# Fitting a nanobody to an XRE-family helix-turn-helix domain

This site asks a binder to handle oily and polar chemistry side by side. Its leucines, valine and alanines offer nonpolar surface, but among them lie glutamates, an arginine and an asparagine, which need suitable partners if they are shut away from water. The target is an Actinomycetes transcriptional regulator with an XRE-family helix-turn-helix domain, and the binder is a nanobody. All structures and effects described here come from prediction, and real binding may differ.

Target sequence: MTDGNRTGSALQEQAVQHLCRVLRSARETRGLTQAQIAESAGMTRNHYQLLEAGRSATGDLANPRLSTICALANVLELPLGDLLA

Starting nanobody: QVQLVESGGGLVQAGGSLRLSCAASGRTSSINAIGWFRQAPGKEREFVAAIKWLLGTTYYADSVKGRFTISRDNAKNTVYLQMNSLKPEDTAVYYCAAKINTYNSYSAEAYDYWGQGTQVTVSS

Structure prediction before any mutation:
């Protein structure tokens, strides 16, 4: 189905699932807590926890700002592209 | 707010060693990196070394690679600069600085909080 809105949602779901896996793997490999990453990235622990679970504060699919993704790439010392695909 | 206090500066002969300390206090959990900079009279402040706070990755200016080592004591909020094989051209006021943003720049402009400086003088 080529509904533009649904196509965008499907890609967002794929990107969020990928982001969640990479964030969790990077955190666990580095021996870090969610609180440590959140503090370093300038976000609340609750916000980071929801992001790692793929959700927004309202329970919708996560939709982080590009600046949030860039901050996380810096904090975790990952290429930005690794978080996206 | 982050406060930084340097110590360990002094007079040393060429070829000698010094260890500088930078004690951080305040909201230290927000620190992205601690850097060391130096400024000789009549010169611009220049980057020496930095350490990423969370993961401990280190960076060095070419002029000090192999001679200086930056490290952090995880149990203390203190960063060290071990300076070996000192040369007269290392003479400067050394500053520690804290970067709380997540931008990838390590130039002096990227650092948000600065210590008072400690004088290092290397005699020939």
């Amino acid at each position: 189905m080529t509904d533009g809105n649904r196509t965008g949602s499907a890609l967002q779901e794929q990107a969020v699932q990928h982001l969640c896996r990479v964030l969790r793997s990077a955190r666990e490999t580095r021996g870090l807590t969610q609180a440590q990453i959140a503090e370093s990235a300038g976000m609340t622990r609750n916000h980071y926890q929801l992001l790692e679970a793929g959700r927004s504060a309202t329970g919708d699919l996560a939709n982080p700002r590009l600046s949030t993704i860039c901050a996380l790439a810096n904090v975790l010392e990952l290429p930005l592209g690794d978080l996206l695909a | 707010q982050v406060q930084l206090v340097e110590s360990g500066g002094g007079l040393v002969q060429a070829g000698g060693s010094l260890r500088l300390s930078c004690a951080a206090s305040g909201r230290t959990s927000s620190i992205n990196a601690i850097g060391w900079f130096r400024q000789a009279p009549g010169k611009e402040r220049e980057f020496v070394a930095a350490i990423k706070w969370l993961l401990g990755t280190t960076y060095y200016a070419d002029s000090v690679k192999g001679r200086f080592t930056i490290s952090r004591d995880n149990a203390k909020n203190t960063v060290y600069l071990q300076m070996n094989s000192l040369k007269p051209e290392d003479t400067a006021v050394y500053y520690c600085a804290a970067k709380i943003n997540t931008y990838n720049s390590y130039s002096a402009e990227a650092y948000d909080y600065w210590g008072q400086g400690t004088q290092v003088t290397v005699s020939s």

Residues are numbered sequentially along each chain, without an antibody numbering scheme. Every swap is made in the nanobody, and each trial is compared with the template, the best design so far.

Initially, the binder's CDR1 loop reaches target Glu39 through Ser29. In CDR2, Leu54 and Leu55 rest against target Leu32, while Thr57 hydrogen-bonds to target Glu77. All three binding loops converge on target Asn74, which forms hydrogen bonds with the binder's Asn32, Lys52, Thr102 and Asn104.

## The CDR2 leucines

Leu54Trp/Tyr59Leu comes out far behind in the prediction. In the template, Leu54 lies against target Leu32 and Tyr59 only grazes target Glu77; the variant has no reliable binding position. Tryptophan may be too bulky here, though either swap could be responsible.

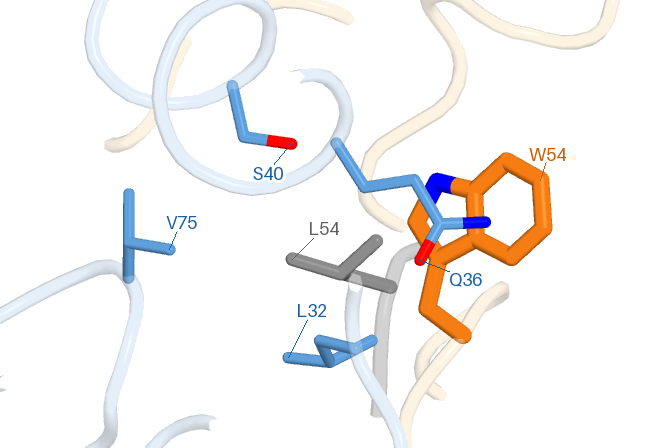
Leu54Trp near target Leu32, Gln36, Ser40 and Val75, with the old side chain gray, the new one orange and target residues blue. Here and below, any dashes link polar atoms that lie close in one sampled model; only those that persist from model to model count as bonds in the text.

With Leu55Asp, the modelled interface deteriorates sharply. Leu55 nestles among target Arg30, Leu32, Leu76 and Glu77, whereas the aspartate variant cannot be placed with confidence. Despite the nearby arginine, a carboxylate probably suits neither the leucines nor the like-charged glutamate.

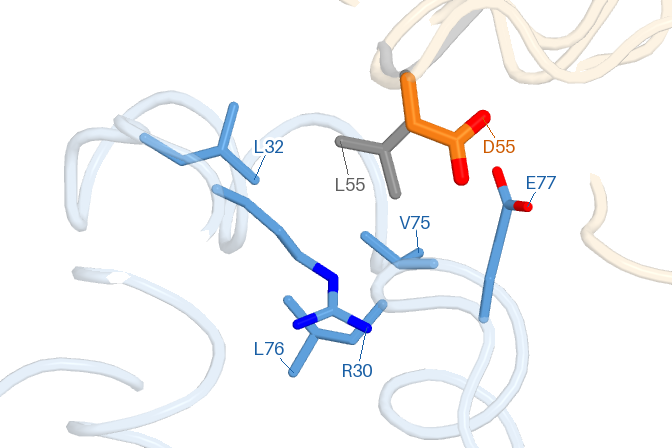
Leu55Asp laid onto the template's pose, by target Arg30, Leu32, Leu76 and Glu77.

## Around target Glu39 and Asn74

Ser29Gly/Asn104Asp is favored by the calculation and becomes the template. In CDR1, Gly29 gives up serine's hydrogen bond and packing with target Glu39, merely brushing it and Ser40. In CDR3, Asp104 preserves the hydrogen bond to target Asn74. These contacts do not explain the gain, and neither swap can claim it alone.

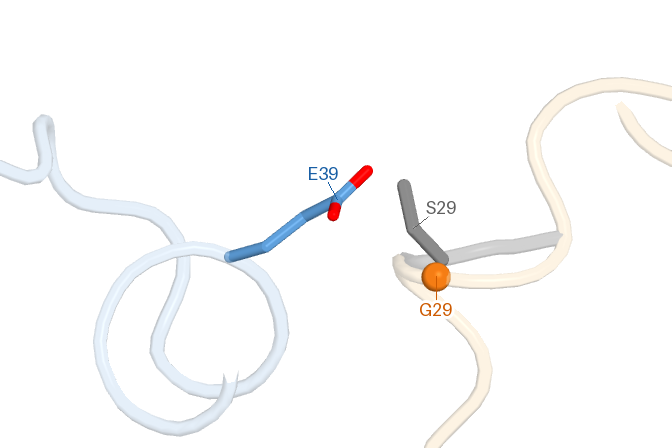
Ser29Gly beside target Glu39.

The predicted effect of Lys52Asn/Leu55Val is strongly negative. Lys52 had bonded to the backbone and side chain of target Asn74, and Leu55 had lain against target Arg30, Leu32 and Glu77. No dependable pose remains, perhaps because the shorter replacements cannot reach those partners.

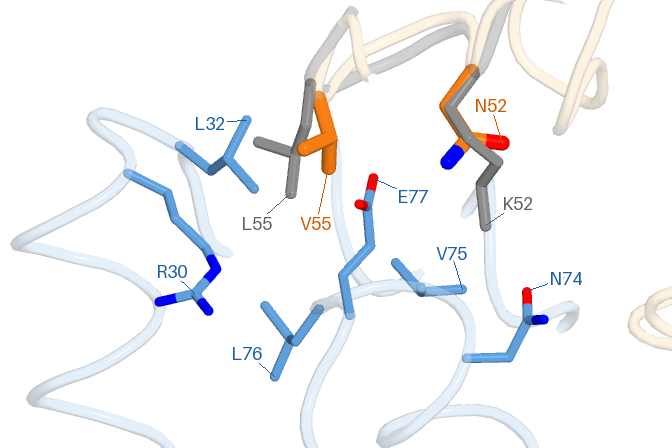
Lys52Asn/Leu55Val overlaid on the template's pose, near target Arg30, Leu32, Asn74 and Glu77.

Ser30Ile/Tyr111Phe improves the modelled interface, and both swaps are carried forward. The binder's Ile30 packs against target Glu39, which serine hardly reached, and the binder's Arg27 gains a salt bridge to that glutamate. CDR3 position 111 has no lasting target contact before or after. The visible gains are in CDR1, but the swaps are not tested separately.

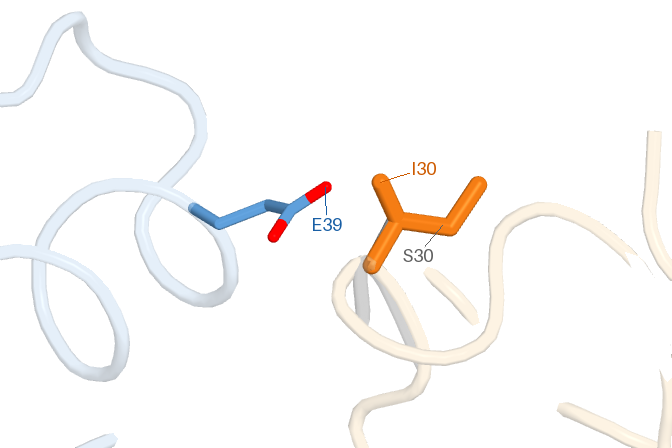
Ser30Ile next to target Glu39.

The calculation strongly disfavors Thr102Gly. Glycine retains this CDR3 position's backbone hydrogen bond to target Asn74 but loses threonine's packing on Ala71 and Asn74. The bridge from binder Arg27 to target Glu39 also disappears. Threonine's side chain probably helps seat the loop against the helix.

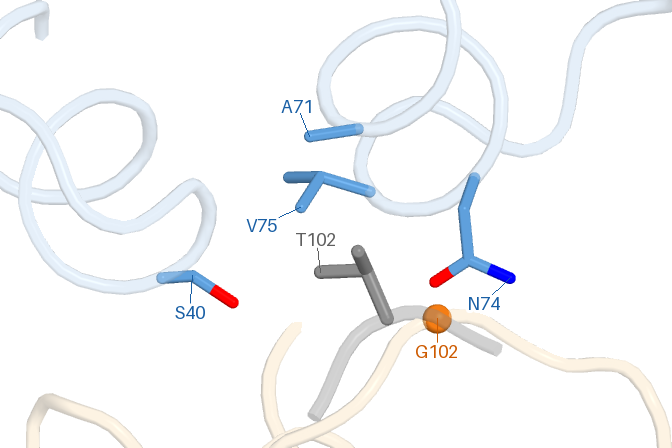
Thr102Gly with target Ser40, Ala71, Asn74 and Val75.

## The surface around target Glu77

Leu55Glu/Tyr103Phe falls far behind in the prediction. Leu55 had filled the patch of target Arg30, Leu32, Leu76 and Glu77, while CDR3's Tyr103 only skimmed target Asn74. The variant's placement is uncertain. The earlier aspartate result makes the new charge the likelier cause.

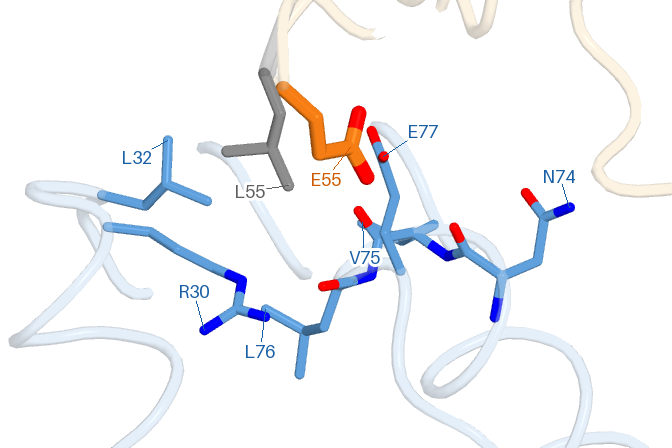
Leu55Glu set onto the template's pose, among target Arg30, Leu32, Leu76 and Glu77.

For Thr57Asn, the predicted effect is large and negative. Yet asparagine keeps the hydrogen bond to target Glu77 and adds packing, while binder Lys52 gains a salt bridge to the same residue. The contacts leave this result unexplained: more interactions need not mean a better design.

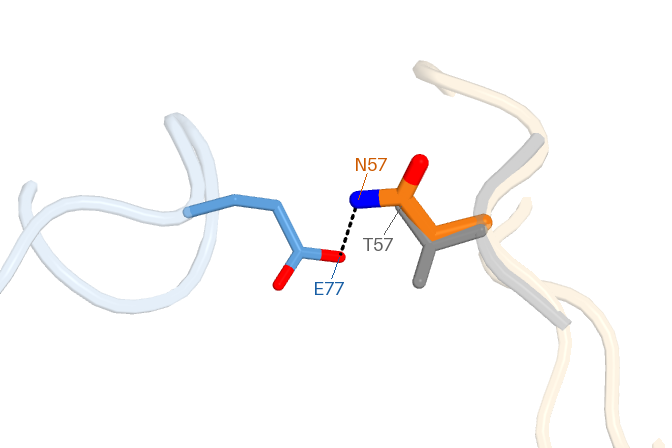
Thr57Asn beside target Glu77.

Thr57Tyr also makes the modelled interface much worse. The ring leans on target Glu77 without threonine's hydrogen bond. Binder Lys52 again bridges to Glu77, but binder Ile30 loses its packing on target Glu39, suggesting that the fit shifts elsewhere.

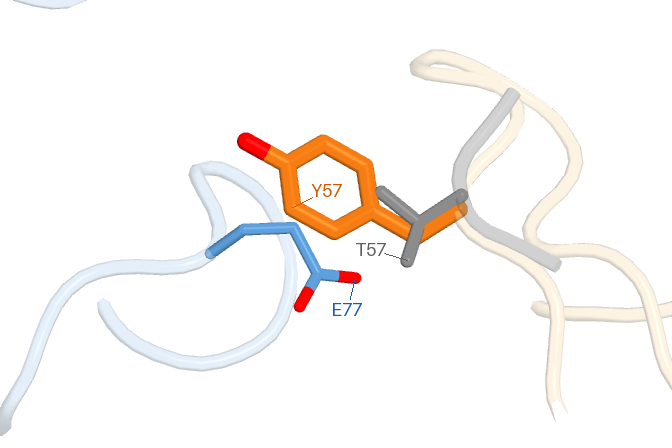
Thr57Tyr and target Glu77.

Thr57Arg/Tyr103Ser comes out behind in the prediction, though less severely. Arg57 packs against target Glu77, replacing the hydrogen bond without forming a salt bridge. Ser103, like tyrosine, scarcely meets target Asn74. Opposite charges evidently do not pair just because they are close.

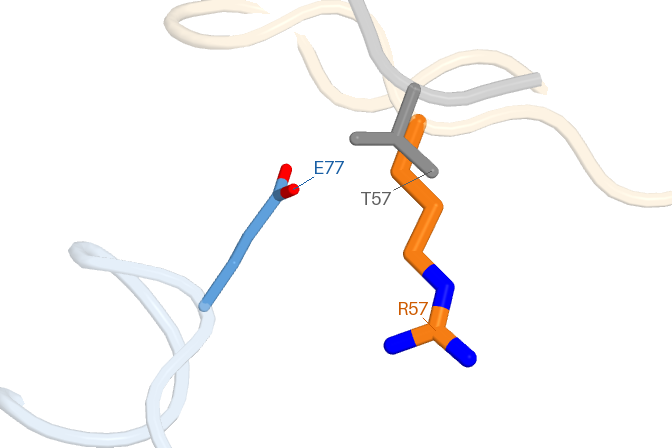
Thr57Arg alongside target Glu77.

## Where CDR1 and CDR2 meet the target

Asn32Arg/Lys52Leu is heavily disfavored by the calculation. In the template, binder Asn32 hydrogen-bonds to target Asn74 and Lys52 to its backbone; the variant finds no convincing pose. Leucine's side chain cannot donate a hydrogen bond and arginine needs extra room, so either could be at fault.

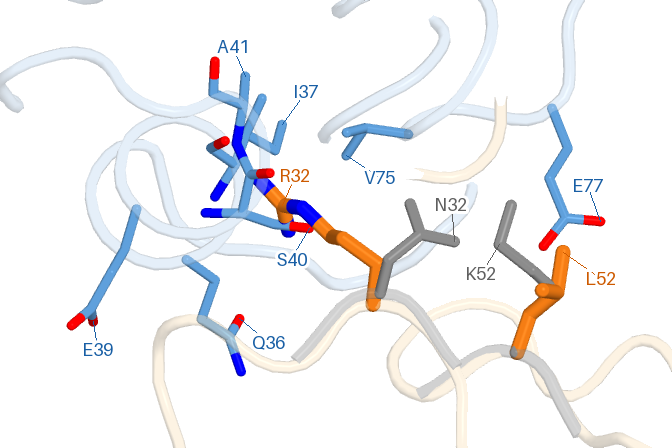
Asn32Arg/Lys52Leu laid onto the template's pose, near target Gln36, Glu39, Ser40, Val75 and Glu77.

Under Gly29Val/Leu54Val, the modelled interface deteriorates greatly. Gly29 had lightly touched target Glu39 and Ser40, and Leu54 had covered target Leu32, Gln36 and Ser40. The binder's position is now unresolved. Valine could crowd the first spot or underfill the second.

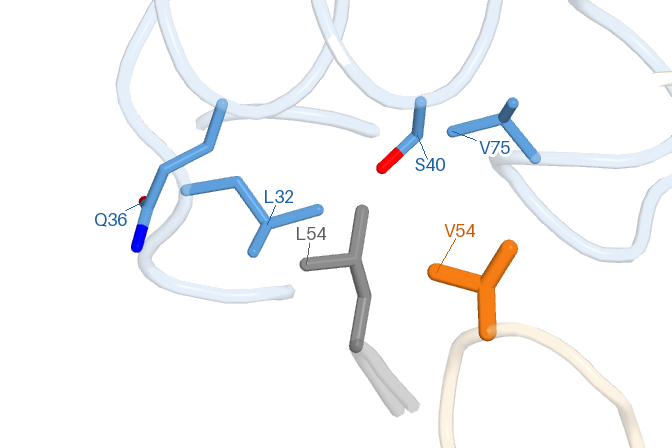
Leu54Val by target Leu32, Gln36, Ser40 and Val75.

Gly29Asn alone has a strongly negative predicted effect. Unlike glycine, asparagine hydrogen-bonds to and packs on target Glu39, but the binder's Arg27 and Ile30 both lose their hold on that residue. A side chain here seems to compete with more useful neighbors.

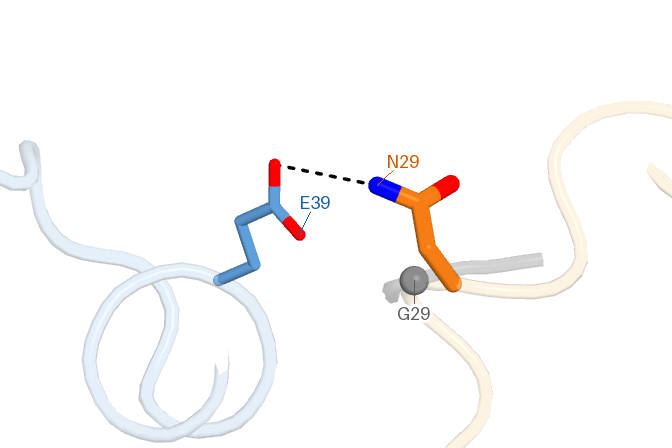
Gly29Asn facing target Glu39.

The calculation disfavors Leu55Phe. The ring keeps leucine's contacts with target Arg30, Leu32, Leu76 and Glu77, and the backbone adds a hydrogen bond to Arg30. The setback is milder than with aspartate, which suggests that the patch prefers nonpolar groups and fits leucine's shape better than a flat ring.

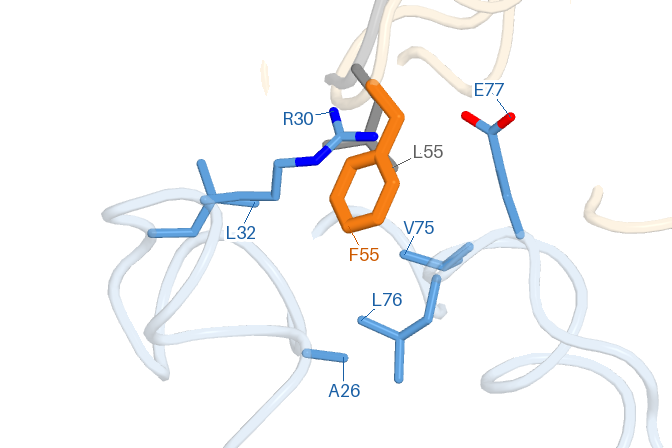
Leu55Phe among target Arg30, Leu32, Leu76 and Glu77.

Gly29Leu/Thr57Ser trails the template by a wide margin in the prediction. Leu29 turns glycine's faint contact with target Glu39 into packing, and Ser57 retains the hydrogen bond to target Glu77. The contacts show no clear cause, though added bulk at 29 or the missing methyl at 57 might matter.

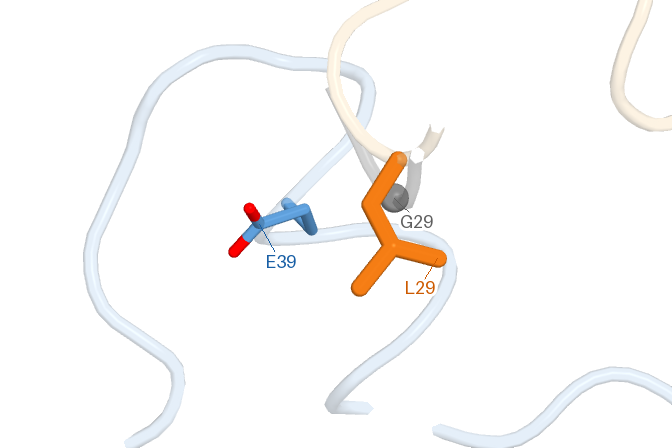
Gly29Leu against target Glu39.

The predicted effect of Gly29Ala/Leu54Gln is again sharply negative. Glycine's light contact and leucine's packing on target Leu32, Gln36 and Ser40 give way to an uncertain pose. A polar amide may be a poor partner for Leu32, but alanine's share cannot be separated.

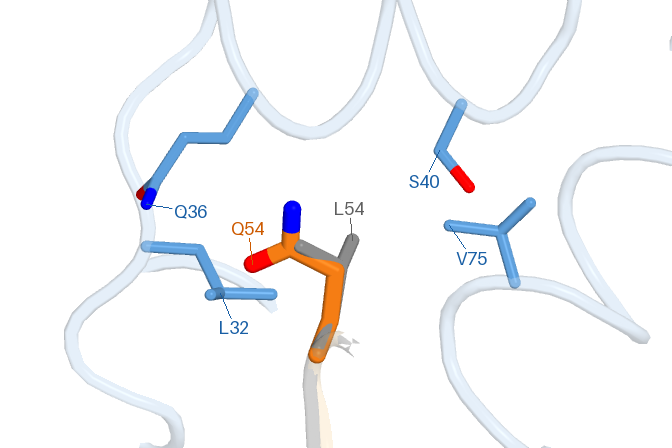
Leu54Gln overlaid on the template's pose, near target Leu32, Gln36, Ser40 and Val75.

## Between target Asn74 and Glu77

Lys52Arg comes out ahead in the prediction and becomes the template. Lysine bonded only to the backbone of target Asn74. Arginine keeps that bond, reaches the Asn74 side chain too, and both packs against and forms a salt bridge with target Glu77. Its broad, charged guanidinium group probably lets it serve both partners at once.

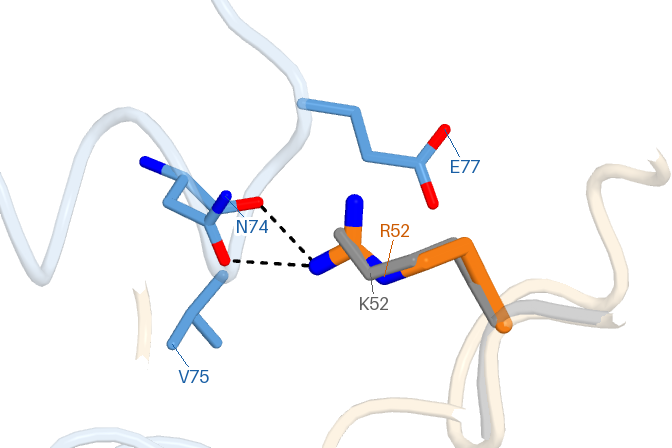
Lys52Arg with target Asn74, Val75 and Glu77.

With Arg52Gln/Asp104Ser, the modelled interface deteriorates badly. Arg52 had linked target Asn74 and Glu77, and Asp104 had hydrogen-bonded to Asn74; the variant has no trustworthy placement. Neutral glutamine cannot supply the salt bridge, and serine may fall short of its partner.

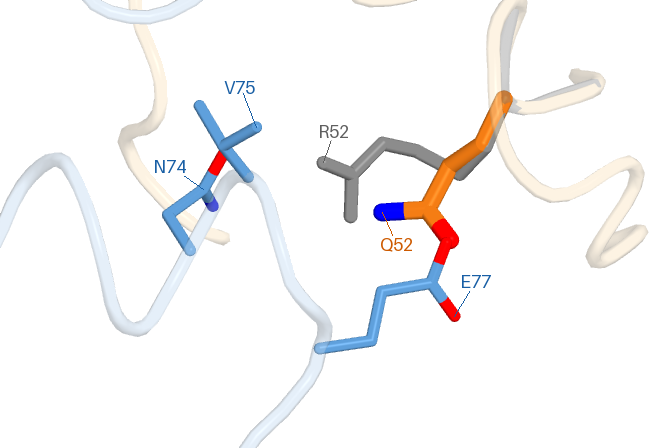
Arg52Gln set onto the template's pose, by target Asn74, Val75 and Glu77.

## The assembled interface

The best design carries Ser29Gly/Ser30Ile/Lys52Arg/Asn104Asp/Tyr111Phe. It comes out far ahead of the starting nanobody in the prediction, with a confidently modelled interface.

Final nanobody: QVQLVESGGGLVQAGGSLRLSCAASGRTGIINAIGWFRQAPGKEREFVAAIRWLLGTTYYADSVKGRFTISRDNAKNTVYLQMNSLKPEDTAVYYCAAKINTYDSYSAEAFDYWGQGTQVTVSS

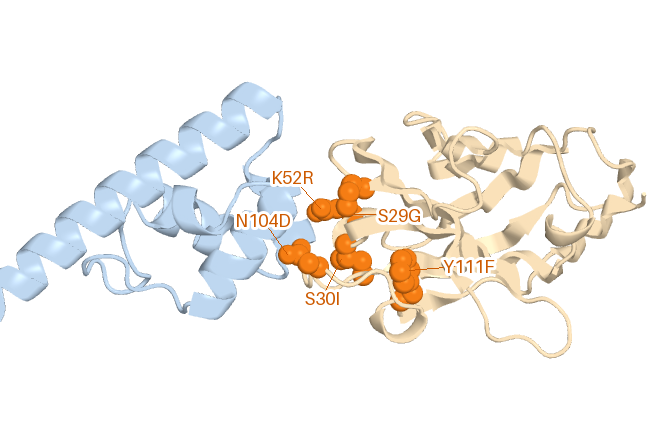
The whole final complex, with the target pale blue, the binder pale orange and side chains that differ from the start as orange spheres.

## What this target wants

The predictions favor polar partners around target Asn74, supplied by the binder's Asn32, Arg52, Asp104 and the Thr102 backbone. Position 52 does best with arginine, which also pairs with target Glu77. Threonine is preferred at 102, where it packs on target Ala71 and Asn74, and at 57, where it hydrogen-bonds to Glu77.

Around target Leu32, the calculation favors leucines at binder positions 54 and 55, although 54 was only changed alongside other swaps. At target Glu39, it favors glycine at binder position 29, apparently leaving room for Arg27's salt bridge and Ile30's packing.

The predictions argue against an acid or a ring at 55, a larger residue at 57, removal of the side chain at 102, and any new contact at 29 that displaces its neighbors.